The target was the DUF771 domain-containing protein from Sporolactobacillus.

Target sequence: MEQDKTFWNFKDLEQHTGYKYLWLTRNILFRPEWRKKLDADNGGPVFYPRRPGQRWKFIAEPMEQFLKDNFKDLFREAG

Starting antibody Fv, with its heavy (HC) and light (LC) chains each numbered sequentially: VH: EVKLLESGGGLVKPGGSLKLSCTASGIIYDDDEMSWVRQIPEKRLEWVASISNNGETKYPDSVAGRFTISRDNVRNILYLQMSSLRSEDTALYYCARNSAFAYWGQGTLVTVSS VL: DIVMTQAAFSNPVTLGTSASISCRSTKSDNELGDVNYLYWYLQKPGQSPQLLIYQLILRASGVPNRFSSSGSGTDFTLRISRVEAEDVGVYYCAQDNGYGNTFGGGTKLEIK

Predicted starting complex, target first:
């Protein structure tokens, strides 16, 4: 059983979710409603690359919790 | 702003050696990898060497063992020591900064000819 | 070894219309999926290359949003909407596979 890292790179996120970079960026990371909560500049677990050479970085525990808490919302329209 | 200026290019015979320099200015806050990329005019680009801020180096097979990249972090100068030069090494040599090659110099021409 | 393949010329486009430039990688396996360190560069006539896109979809500073990039697996596309005269040049894709960087052969954008 693999122990979780404190920080994930993007490959870790792909492995833990089963989704690919383009899907995750389009449907989660760059959606404004989710980015508001996820961006580390707002206290969230995601360090978005802002300049070339910067890499994605995720604080593993809160990122995993976000995914679990919002699984249903990722697949249904807002009512 | 980030600026890069290459120098040291010239005409050299096959089997000869040449040392290129790239003077860098401007502040890079996080990713300060530096690289050499070469181009036969109006043809393909080819990565030649990279060096990380801590001195870790990488080379493609085409130049491994013949070229050595180094940097002087105090003076902000990147070097490329080329030896055992071949006609195939004739190209315009660019200095690039950042691991995504976000900054490029104007290039210095190396001609390897008998 | 990775080979990045591009057609040498795009289909000529009319100013103000869209252009697409394709890039194909000979990536040897799927351990990382279809996205890693894919880059796009533009070399305008007589100039040094400039970075347009990094990490498949992210635009470099100063690159207008009419440039976008997508792709999956081994096939990648740069799209330029509302092509302008200053977009003329050679477009290169590149991939970092952990061993180094490999450039495509470049695609020249032509205007009708």
């Amino acid at each position: 059983m693999e122990q979780d890292k404190t920080f994930w790179n993007f490959k870790d996120l792909e492995q833990h979710t089963g989704y690919k970079y383009l899907w995750l960026t389009r449907n989660i990371l760059f959606r404004p409603e989710w980015r508001k909560k996820l961006d580390a500049d707002n206290g969230g677990p995601v360090f978005y690359p802002r300049r070339p050479g910067q890499r994605w970085k995720f604080i593993a525990e809160p990122m995993e919790q976000f995914l679990k808490d919002n699984f249903k919302d990722l697949f249904r329209e807002a009512g | 702003e980030v600026k890069l200026l290459e120098s040291g290019g010239g005409l050299v015979k096959p089997g000869g050696s040449l040392k290129l320099s790239c003077t860098a200015s401007g502040i890079i806050y996080d990713d300060d990898e530096m690289s050499w990329v070469r181009q036969i005019p109006e043809k393909r680009l080819e990565w030649v060497a990279s060096i990380s801020n801590n001195g870790e180096t990488k080379y493609p097979d085409s130049v491994a063992g013949r070229f050595t990249i180094s940097r002087d972090n105090v003076r902000n100068i990147l070097y490329l020591q080329m030896s055992s030069l071949r006609s195939e090494d004739t190209a315009l040599y660019y200095c690039a900064r950042n691991s995504a090659f976000a900054y490029w110099g104007q290039g210095t021409l190396v001609t390897v000819s008998s | 070894d990775i080979v990045m393949t591009q057609a040498a010329f795009s289909n000529p486009v009319t100013l103000g219309t869209s252009a697409s430039i394709s890039c194909r990688s000979t990536k040897s396996d799927n351990e990382l999926g279809d996205v890693n360190y894919l880059y796009w560069y533009l070399q305008k006539p007589g100039q040094s290359p400039q970075l347009l896109i990094y990490q498949l979809i992210l635009r470099a500073s100063g690159v207008p949003n009419r440039f976008s990039s997508s792709g999956s697996g081994t096939d990648f596309t740069l799209r330029i909407s509302r092509v302008e005269a200053e977009d003329v040049g050679v477009y290169y894709c590149a991939q970092d596979n952990g061993y180094g960087n490999t450039f495509g052969g470049g695609t020249k954008l032509e205007i009708k």

All structures and binding effects were computed rather than measured, and may be mistaken.

## Candidate 1: HC S99H and LC Q55M

With HC S99H and LC Q55M installed, the antibody was predicted to be a far poorer binder than the starting design, which remained the running best. LC Gln55, in CDR-L2, had formed a backbone hydrogen bond with target Tyr21 and further hydrogen bonds to the target's Trp56 and Gln54 backbone. HC Ser99, in CDR-H3, had only grazed target Gly53. Methionine lacks glutamine's polar amide and histidine needs more room than serine, so either could have hurt. The variant gave no reliable model of the complex.

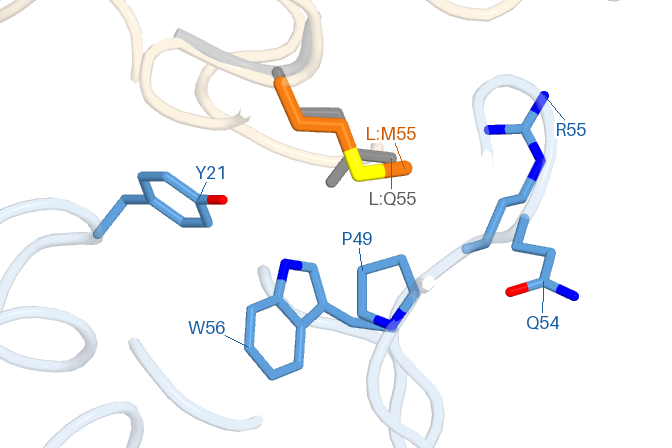
LC Q55M is shown with the old side chain in gray, the new one in orange, and target residues, including Tyr21, Gln54 and Trp56, in blue. Dashes in these pictures mark polar contacts in a single prediction; the text counts only contacts that most of the models share.

## Candidate 2: HC Y29F and LC Y54I

In the variant carrying HC Y29F and LC Y54I, predicted binding was far weaker than in the running best. LC Tyr54, a framework residue, had rested against target Arg51 and Pro52, whereas HC Tyr29, in CDR-H1, had scarcely reached that arginine. The fuller contact made the LC mutation the likelier cause, but the pair could not settle this, and its binding geometry was uncertain.

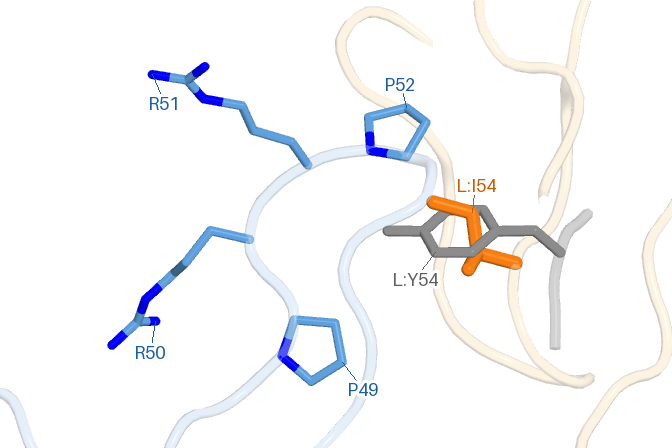
LC Y54I is shown beside target Pro49, Arg50, Arg51 and Pro52.

## Candidate 3: LC Y54R

The LC Y54R variant's engagement with the target was predicted to fade sharply, and no dependable pose emerged. An aromatic ring offers a flat surface well suited to target Pro52 and Arg51. Arginine removed that ring and probably also brought an unwelcome positive charge near target Arg50 and Arg51.

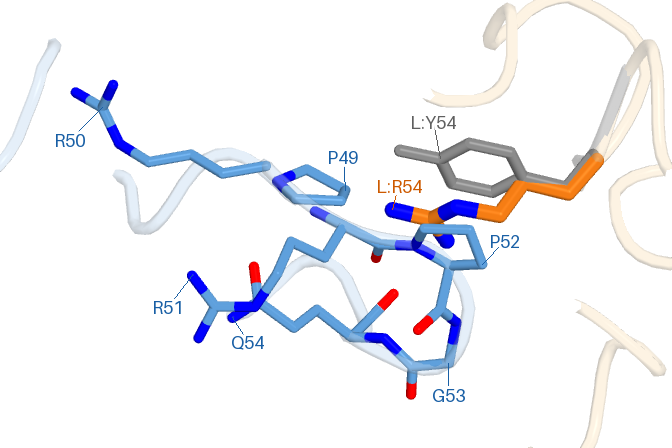
LC Y54R is laid onto the earlier design's pose, beside target Pro49 through Gln54.

## Candidate 4: HC A100S and LC I57V

HC A100S and LC I57V together gave a binder predicted to be inferior to the running best. In CDR-L2, LC Ile57 had spanned target Tyr21, Thr25 and Phe30, but the shorter valine reached only Tyr21. HC Ser100, in CDR-H3, gained a hydrogen bond to the target's Gly53 backbone. Elsewhere, LC Asp34 gained a salt bridge with target Arg55, and LC Val35 met target Phe10. The lost hydrophobic packing may have outweighed these gains, although neither mutation was tried alone.

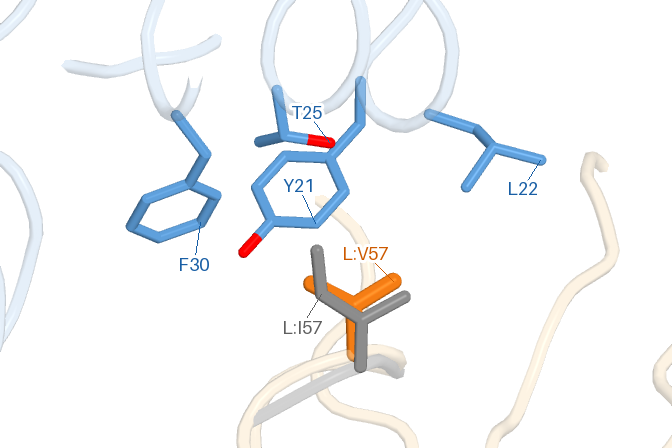
LC I57V is shown with target Tyr21, Leu22, Thr25 and Phe30.

## Candidate 5: LC D34E

In the LC D34E variant, modelled binding was about as strong as in the running best, and the mutation was not kept. LC Asp34, in CDR-L1, had lacked a steady partner. The longer glutamate lay against target Arg55 and formed a salt bridge, while LC Asp96 also paired with that arginine. Salt bridges may have added little here because charged groups must give up favorable contacts with water to form them.

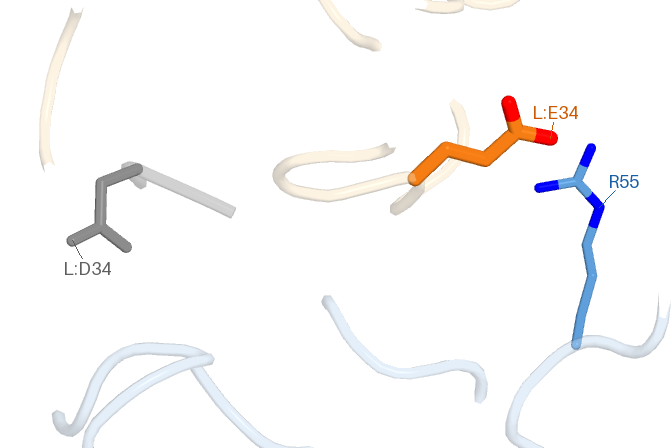
LC D34E is shown near target Arg55, with the old binder laid onto the new pose.

## Candidate 6: LC Y54I

With LC Y54I alone, predicted engagement fell steeply, and the antibody could not be placed reliably on the target. This mutation was therefore enough to cause a loss like that of candidate 2. Neither a branched hydrocarbon nor arginine had substituted for tyrosine, suggesting that its ring mattered against target Arg51 and Pro52.

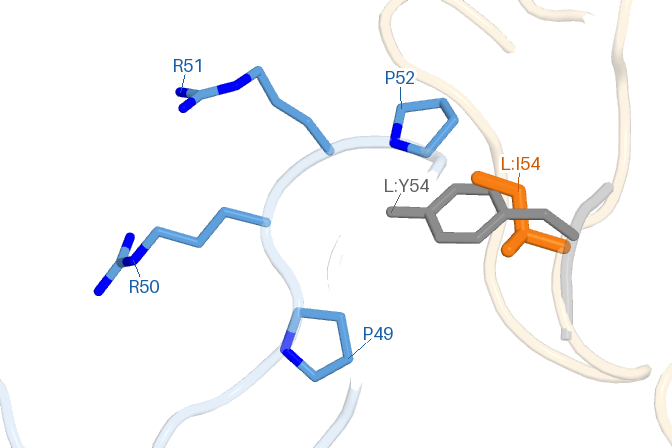
LC Y54I is laid onto the earlier design's pose, beside target Pro49 through Pro52.

## Candidate 7: HC D31W

With HC D31W installed, the antibody was expected to be an inferior binder. HC Asp31, in CDR-H1, had sat against target Gly53. Tryptophan found no lasting contact, and neighboring HC Asp30 lost its hydrogen bond to target Gln54. The large ring probably fitted poorly beside this target loop.

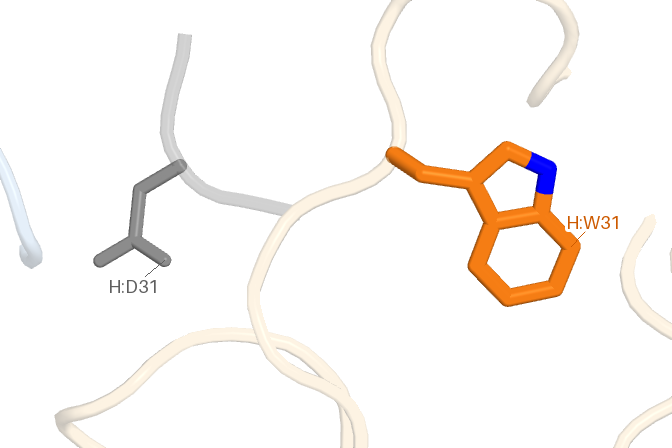
HC D31W is shown with the old binder laid onto the new pose and no target residue close enough to draw.

## Candidate 8: LC E31N and LC L58F

In the variant carrying LC E31N and LC L58F, predicted binding was stronger than in the running best, and both mutations were carried forward. LC Phe58, in CDR-L2, kept leucine's contacts with target Phe30 and Pro49 and also reached target Trp56. LC Asp96 gained a salt bridge with target Arg55, while LC Gln55 lost its hydrogen bond to target Trp56. LC position 31, in CDR-L1, had no steady contact before or after. Fuller aromatic packing was thus a plausible explanation, though no variant isolated it.

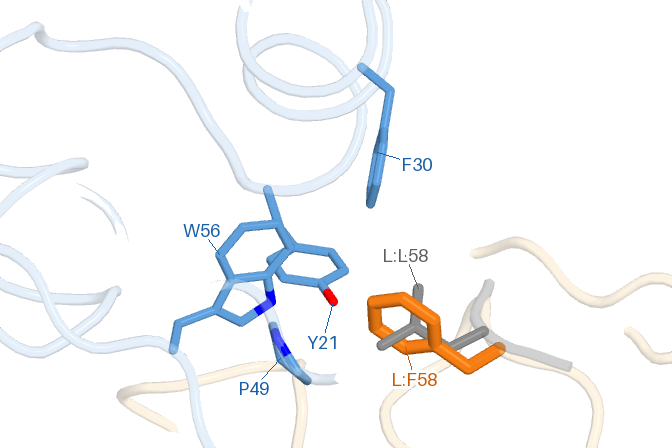
LC L58F is shown among target Tyr21, Phe30, Pro49 and Trp56.

## Candidate 9: LC D96N

The LC D96N variant's engagement was predicted to weaken. Replacing this CDR-L3 carboxylate with a neutral amide reduced its salt bridge with target Arg55 to a glancing contact, and LC Tyr37 lost its packing against the same arginine. Those losses probably mattered in this version of the binder.

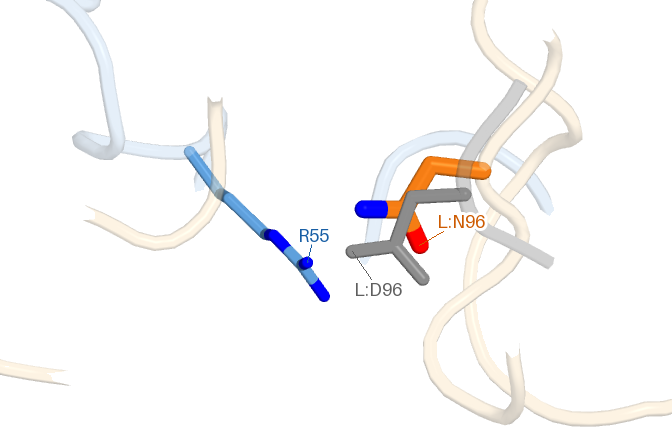
LC D96N is shown beside target Arg55.

## Candidate 10: LC D34Y

Installing LC D34Y made for a poorer predicted binder. Aspartate had brushed target Asn9, Phe10 and Lys11, whereas tyrosine held no steady contact. Such faint contacts explained little, although losing a negative charge near the lysine may have contributed.

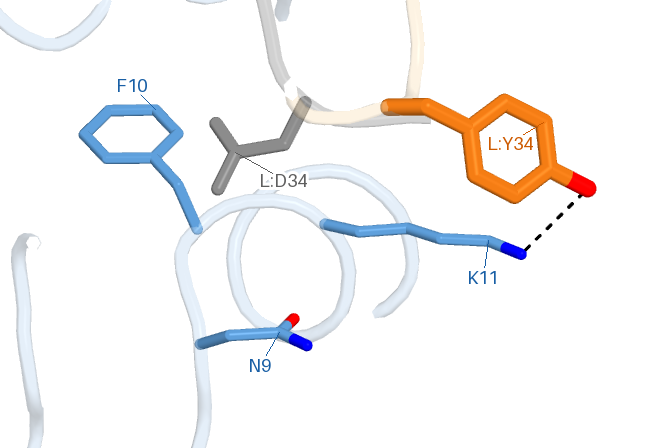
LC D34Y is shown with target Asn9, Phe10 and Lys11.

## Candidate 11: LC V35G and LC D96N

In the variant combining LC V35G and LC D96N, computed binding was stronger, and it became the running best with both mutations. LC Val35, in CDR-L1, had leaned on target Tyr21, which glycine hardly reached. Target Arg55 again lost its salt bridge with LC position 96 and its packing with LC Tyr37.

Because LC D96N alone had hurt the same parent, the improvement pointed to LC V35G, at least in this pairing. The contacts did not explain it, but glycine may have relieved crowding or allowed a more favorable loop shape.

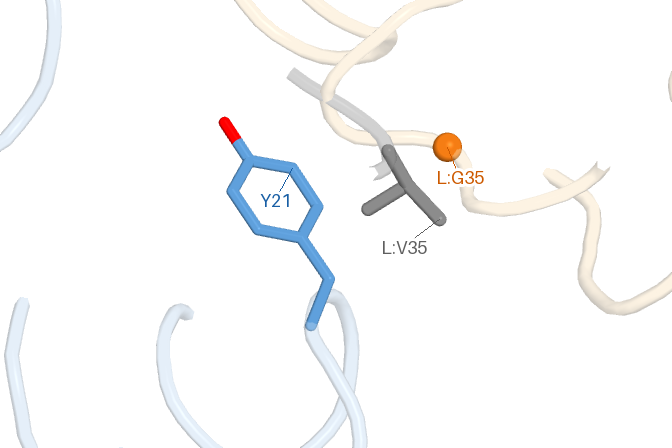
LC V35G is shown beside target Tyr21.

## Candidate 12: LC N36E

The LC N36E variant's engagement was predicted to intensify, and the mutation joined the running best. Both asparagine and glutamate at this CDR-L1 position lay against target Tyr21, so no new contact accounted for the gain. The added negative charge may have suited a target surface rich in arginine and lysine, even without a salt bridge.

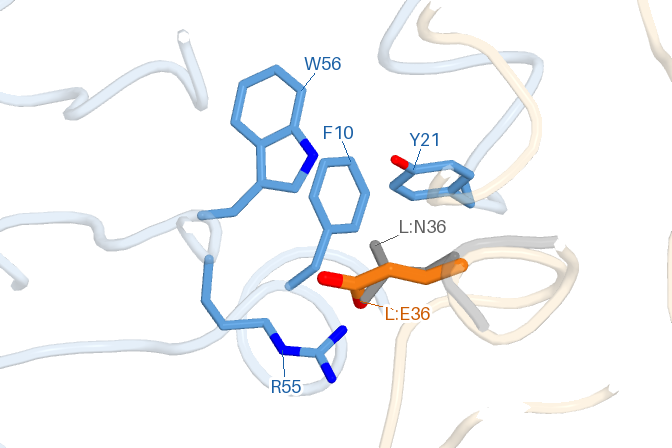
LC N36E is shown with target Phe10, Tyr21, Arg55 and Trp56.

## Candidate 13: LC G35M

With LC G35M installed, the antibody was modelled as an inferior binder. Methionine pressed against target Tyr21 and Leu22, where glycine had only skimmed the tyrosine. Glycine had now outperformed both valine and methionine, suggesting that space or backbone freedom here was worth more than added contact.

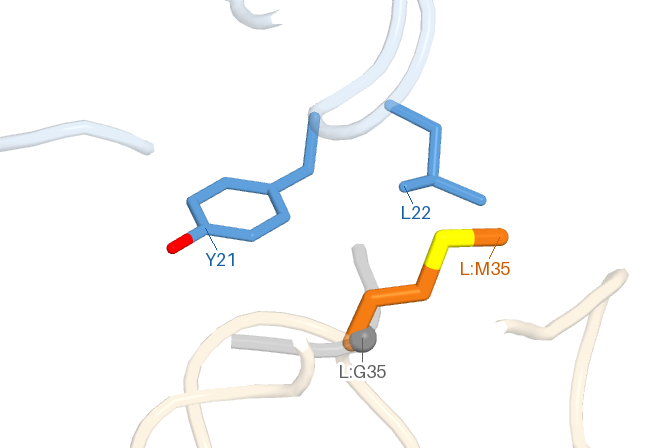
LC G35M is shown beside target Tyr21 and Leu22.

## Candidate 14: LC G33F and LC E36L

In the variant carrying LC G33F and LC E36L, predicted binding was far weaker than in the running best. LC Gly33, in CDR-L1, had lightly touched target Phe10, Lys11, Glu14 and Tyr21, but phenylalanine found no stable partner. LC Leu36 kept the contact with target Tyr21 and added Phe10 and Lys11, while LC Gln55 gained a hydrogen bond to the target's Gln54 backbone. Lost charge, a distorted loop or both could have outweighed these additions.

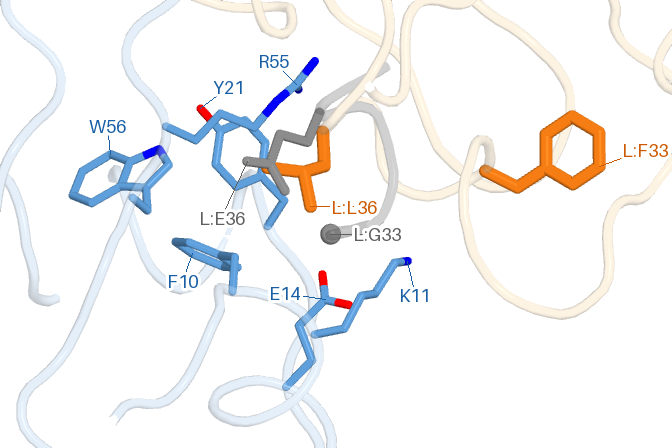
LC E36L and LC G33F are shown with target residues including Phe10, Lys11, Glu14 and Tyr21.

## Candidate 15: LC E36D

The LC E36D variant's engagement was expected to remain about steady, so glutamate stayed. Aspartate still lay against target Tyr21 and added a backbone hydrogen bond with target Arg55. LC Asn31 gained one with target Asn9, while HC Asp31 lost its packing on target Gly53. The similar showing of the two acids suggested that charge mattered more than length.

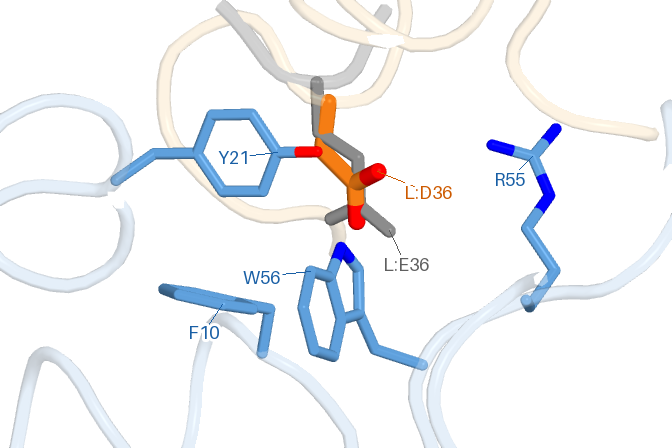
LC E36D is shown with target Phe10, Tyr21, Arg55 and Trp56.

## Candidate 16: HC D31E and LC Y39L

With HC D31E and LC Y39L installed, the antibody was predicted to bind less well. HC Glu31 traded packing on target Gly53 for a salt bridge with target Arg51. HC Asp32 also paired with that arginine, but HC Asp30 lost its bonds to target Arg51 and Gln54. In CDR-L1, leucine removed the hydrogen bond from LC Tyr39 to target Arg55. Either the reshuffled charges or the missing tyrosine could have been responsible.

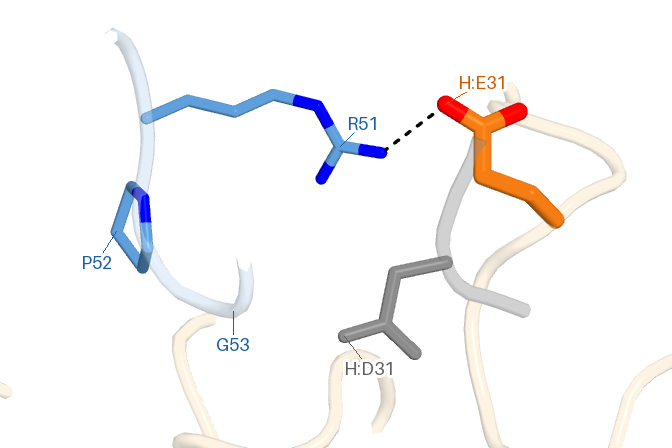
HC D31E is shown beside target Arg51, Pro52 and Gly53.

## Candidate 17: LC L32Y

In the LC L32Y variant, computed binding was about as strong as in the running best, which was retained. This CDR-L1 leucine had made marginal contact with target Lys11, Glu14 and Arg55. Tyrosine settled against the arginine, often a favorable pairing, but apparently gained too little to matter.

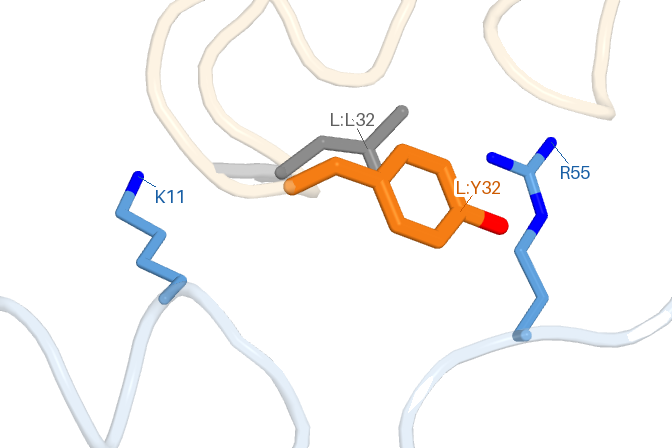
LC L32Y is shown with target Lys11 and Arg55.

## Candidate 18: LC L32Y and LC D34W

With LC L32Y and LC D34W together, engagement was predicted to fade greatly. LC Asp34 had by now formed a backbone hydrogen bond with target Glu14 and rested against target Lys20, and tryptophan kept neither contact. LC Tyr32 lay against target Lys11 and Gln15 this time. Since LC L32Y alone had changed little, tryptophan was the likely cause, echoing the earlier result with tyrosine at LC position 34.

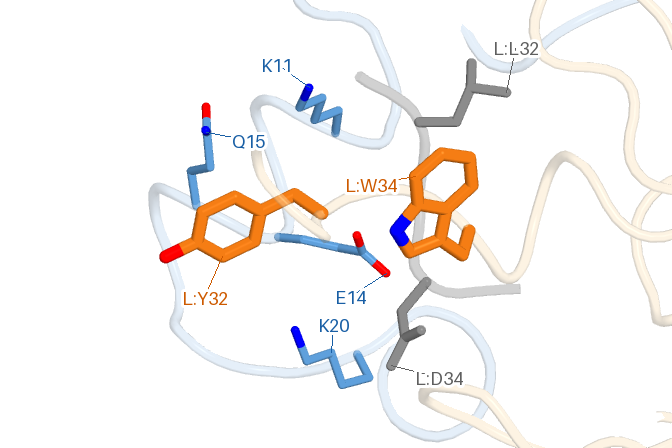
LC L32Y and LC D34W are shown near target Lys11, Glu14, Gln15 and Lys20, with the old binder laid onto the new pose.

## The overall best design

Candidate 12 was the overall best, carrying LC E31N, V35G, N36E, L58F and D96N with an unchanged HC. It was predicted to bind far better than the starting design, and its interface was modelled with confidence.

Final sequences: VH: EVKLLESGGGLVKPGGSLKLSCTASGIIYDDDEMSWVRQIPEKRLEWVASISNNGETKYPDSVAGRFTISRDNVRNILYLQMSSLRSEDTALYYCARNSAFAYWGQGTLVTVSS VL: DIVMTQAAFSNPVTLGTSASISCRSTKSDNNLGDGEYLYWYLQKPGQSPQLLIYQLIFRASGVPNRFSSSGSGTDFTLRISRVEAEDVGVYYCAQNNGYGNTFGGGTKLEIK

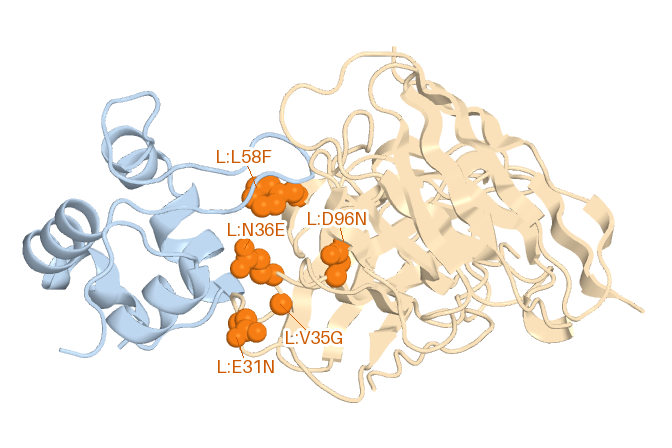
The whole final complex is shown with the target in pale blue, the binder in pale orange, and side chains that differ from the start as orange spheres.

## What the predictions favored

Against the target loop from Arg51 to Gln54, the predictions favored an aromatic LC Tyr54, supported by LC Leu51 and HC Asn98, Ala100 and Ala102 around target Pro52. The short acids HC Asp30 and Asp31 held the same loop. Against the target's Tyr21, Phe30 and Trp56, the best design used LC Gln55 and the hydrophobic run of LC Leu56, Ile57 and Phe58, while LC Tyr39 hydrogen bonded to target Arg55. The preferences at LC positions 39, 55, 57 and 58 rested only on paired mutations.

In CDR-L1, the predictions favored glycine at LC position 35, flanked by acids at 34 and 36. They argued against isoleucine or arginine at LC 54, large aromatics at LC 34 or HC 31, and hydrophobic bulk at LC 35. Removing the charge at LC 96 was unfavorable alone and was carried forward only alongside LC Gly35. Extra packing or salt bridges did not by themselves ensure stronger predicted binding.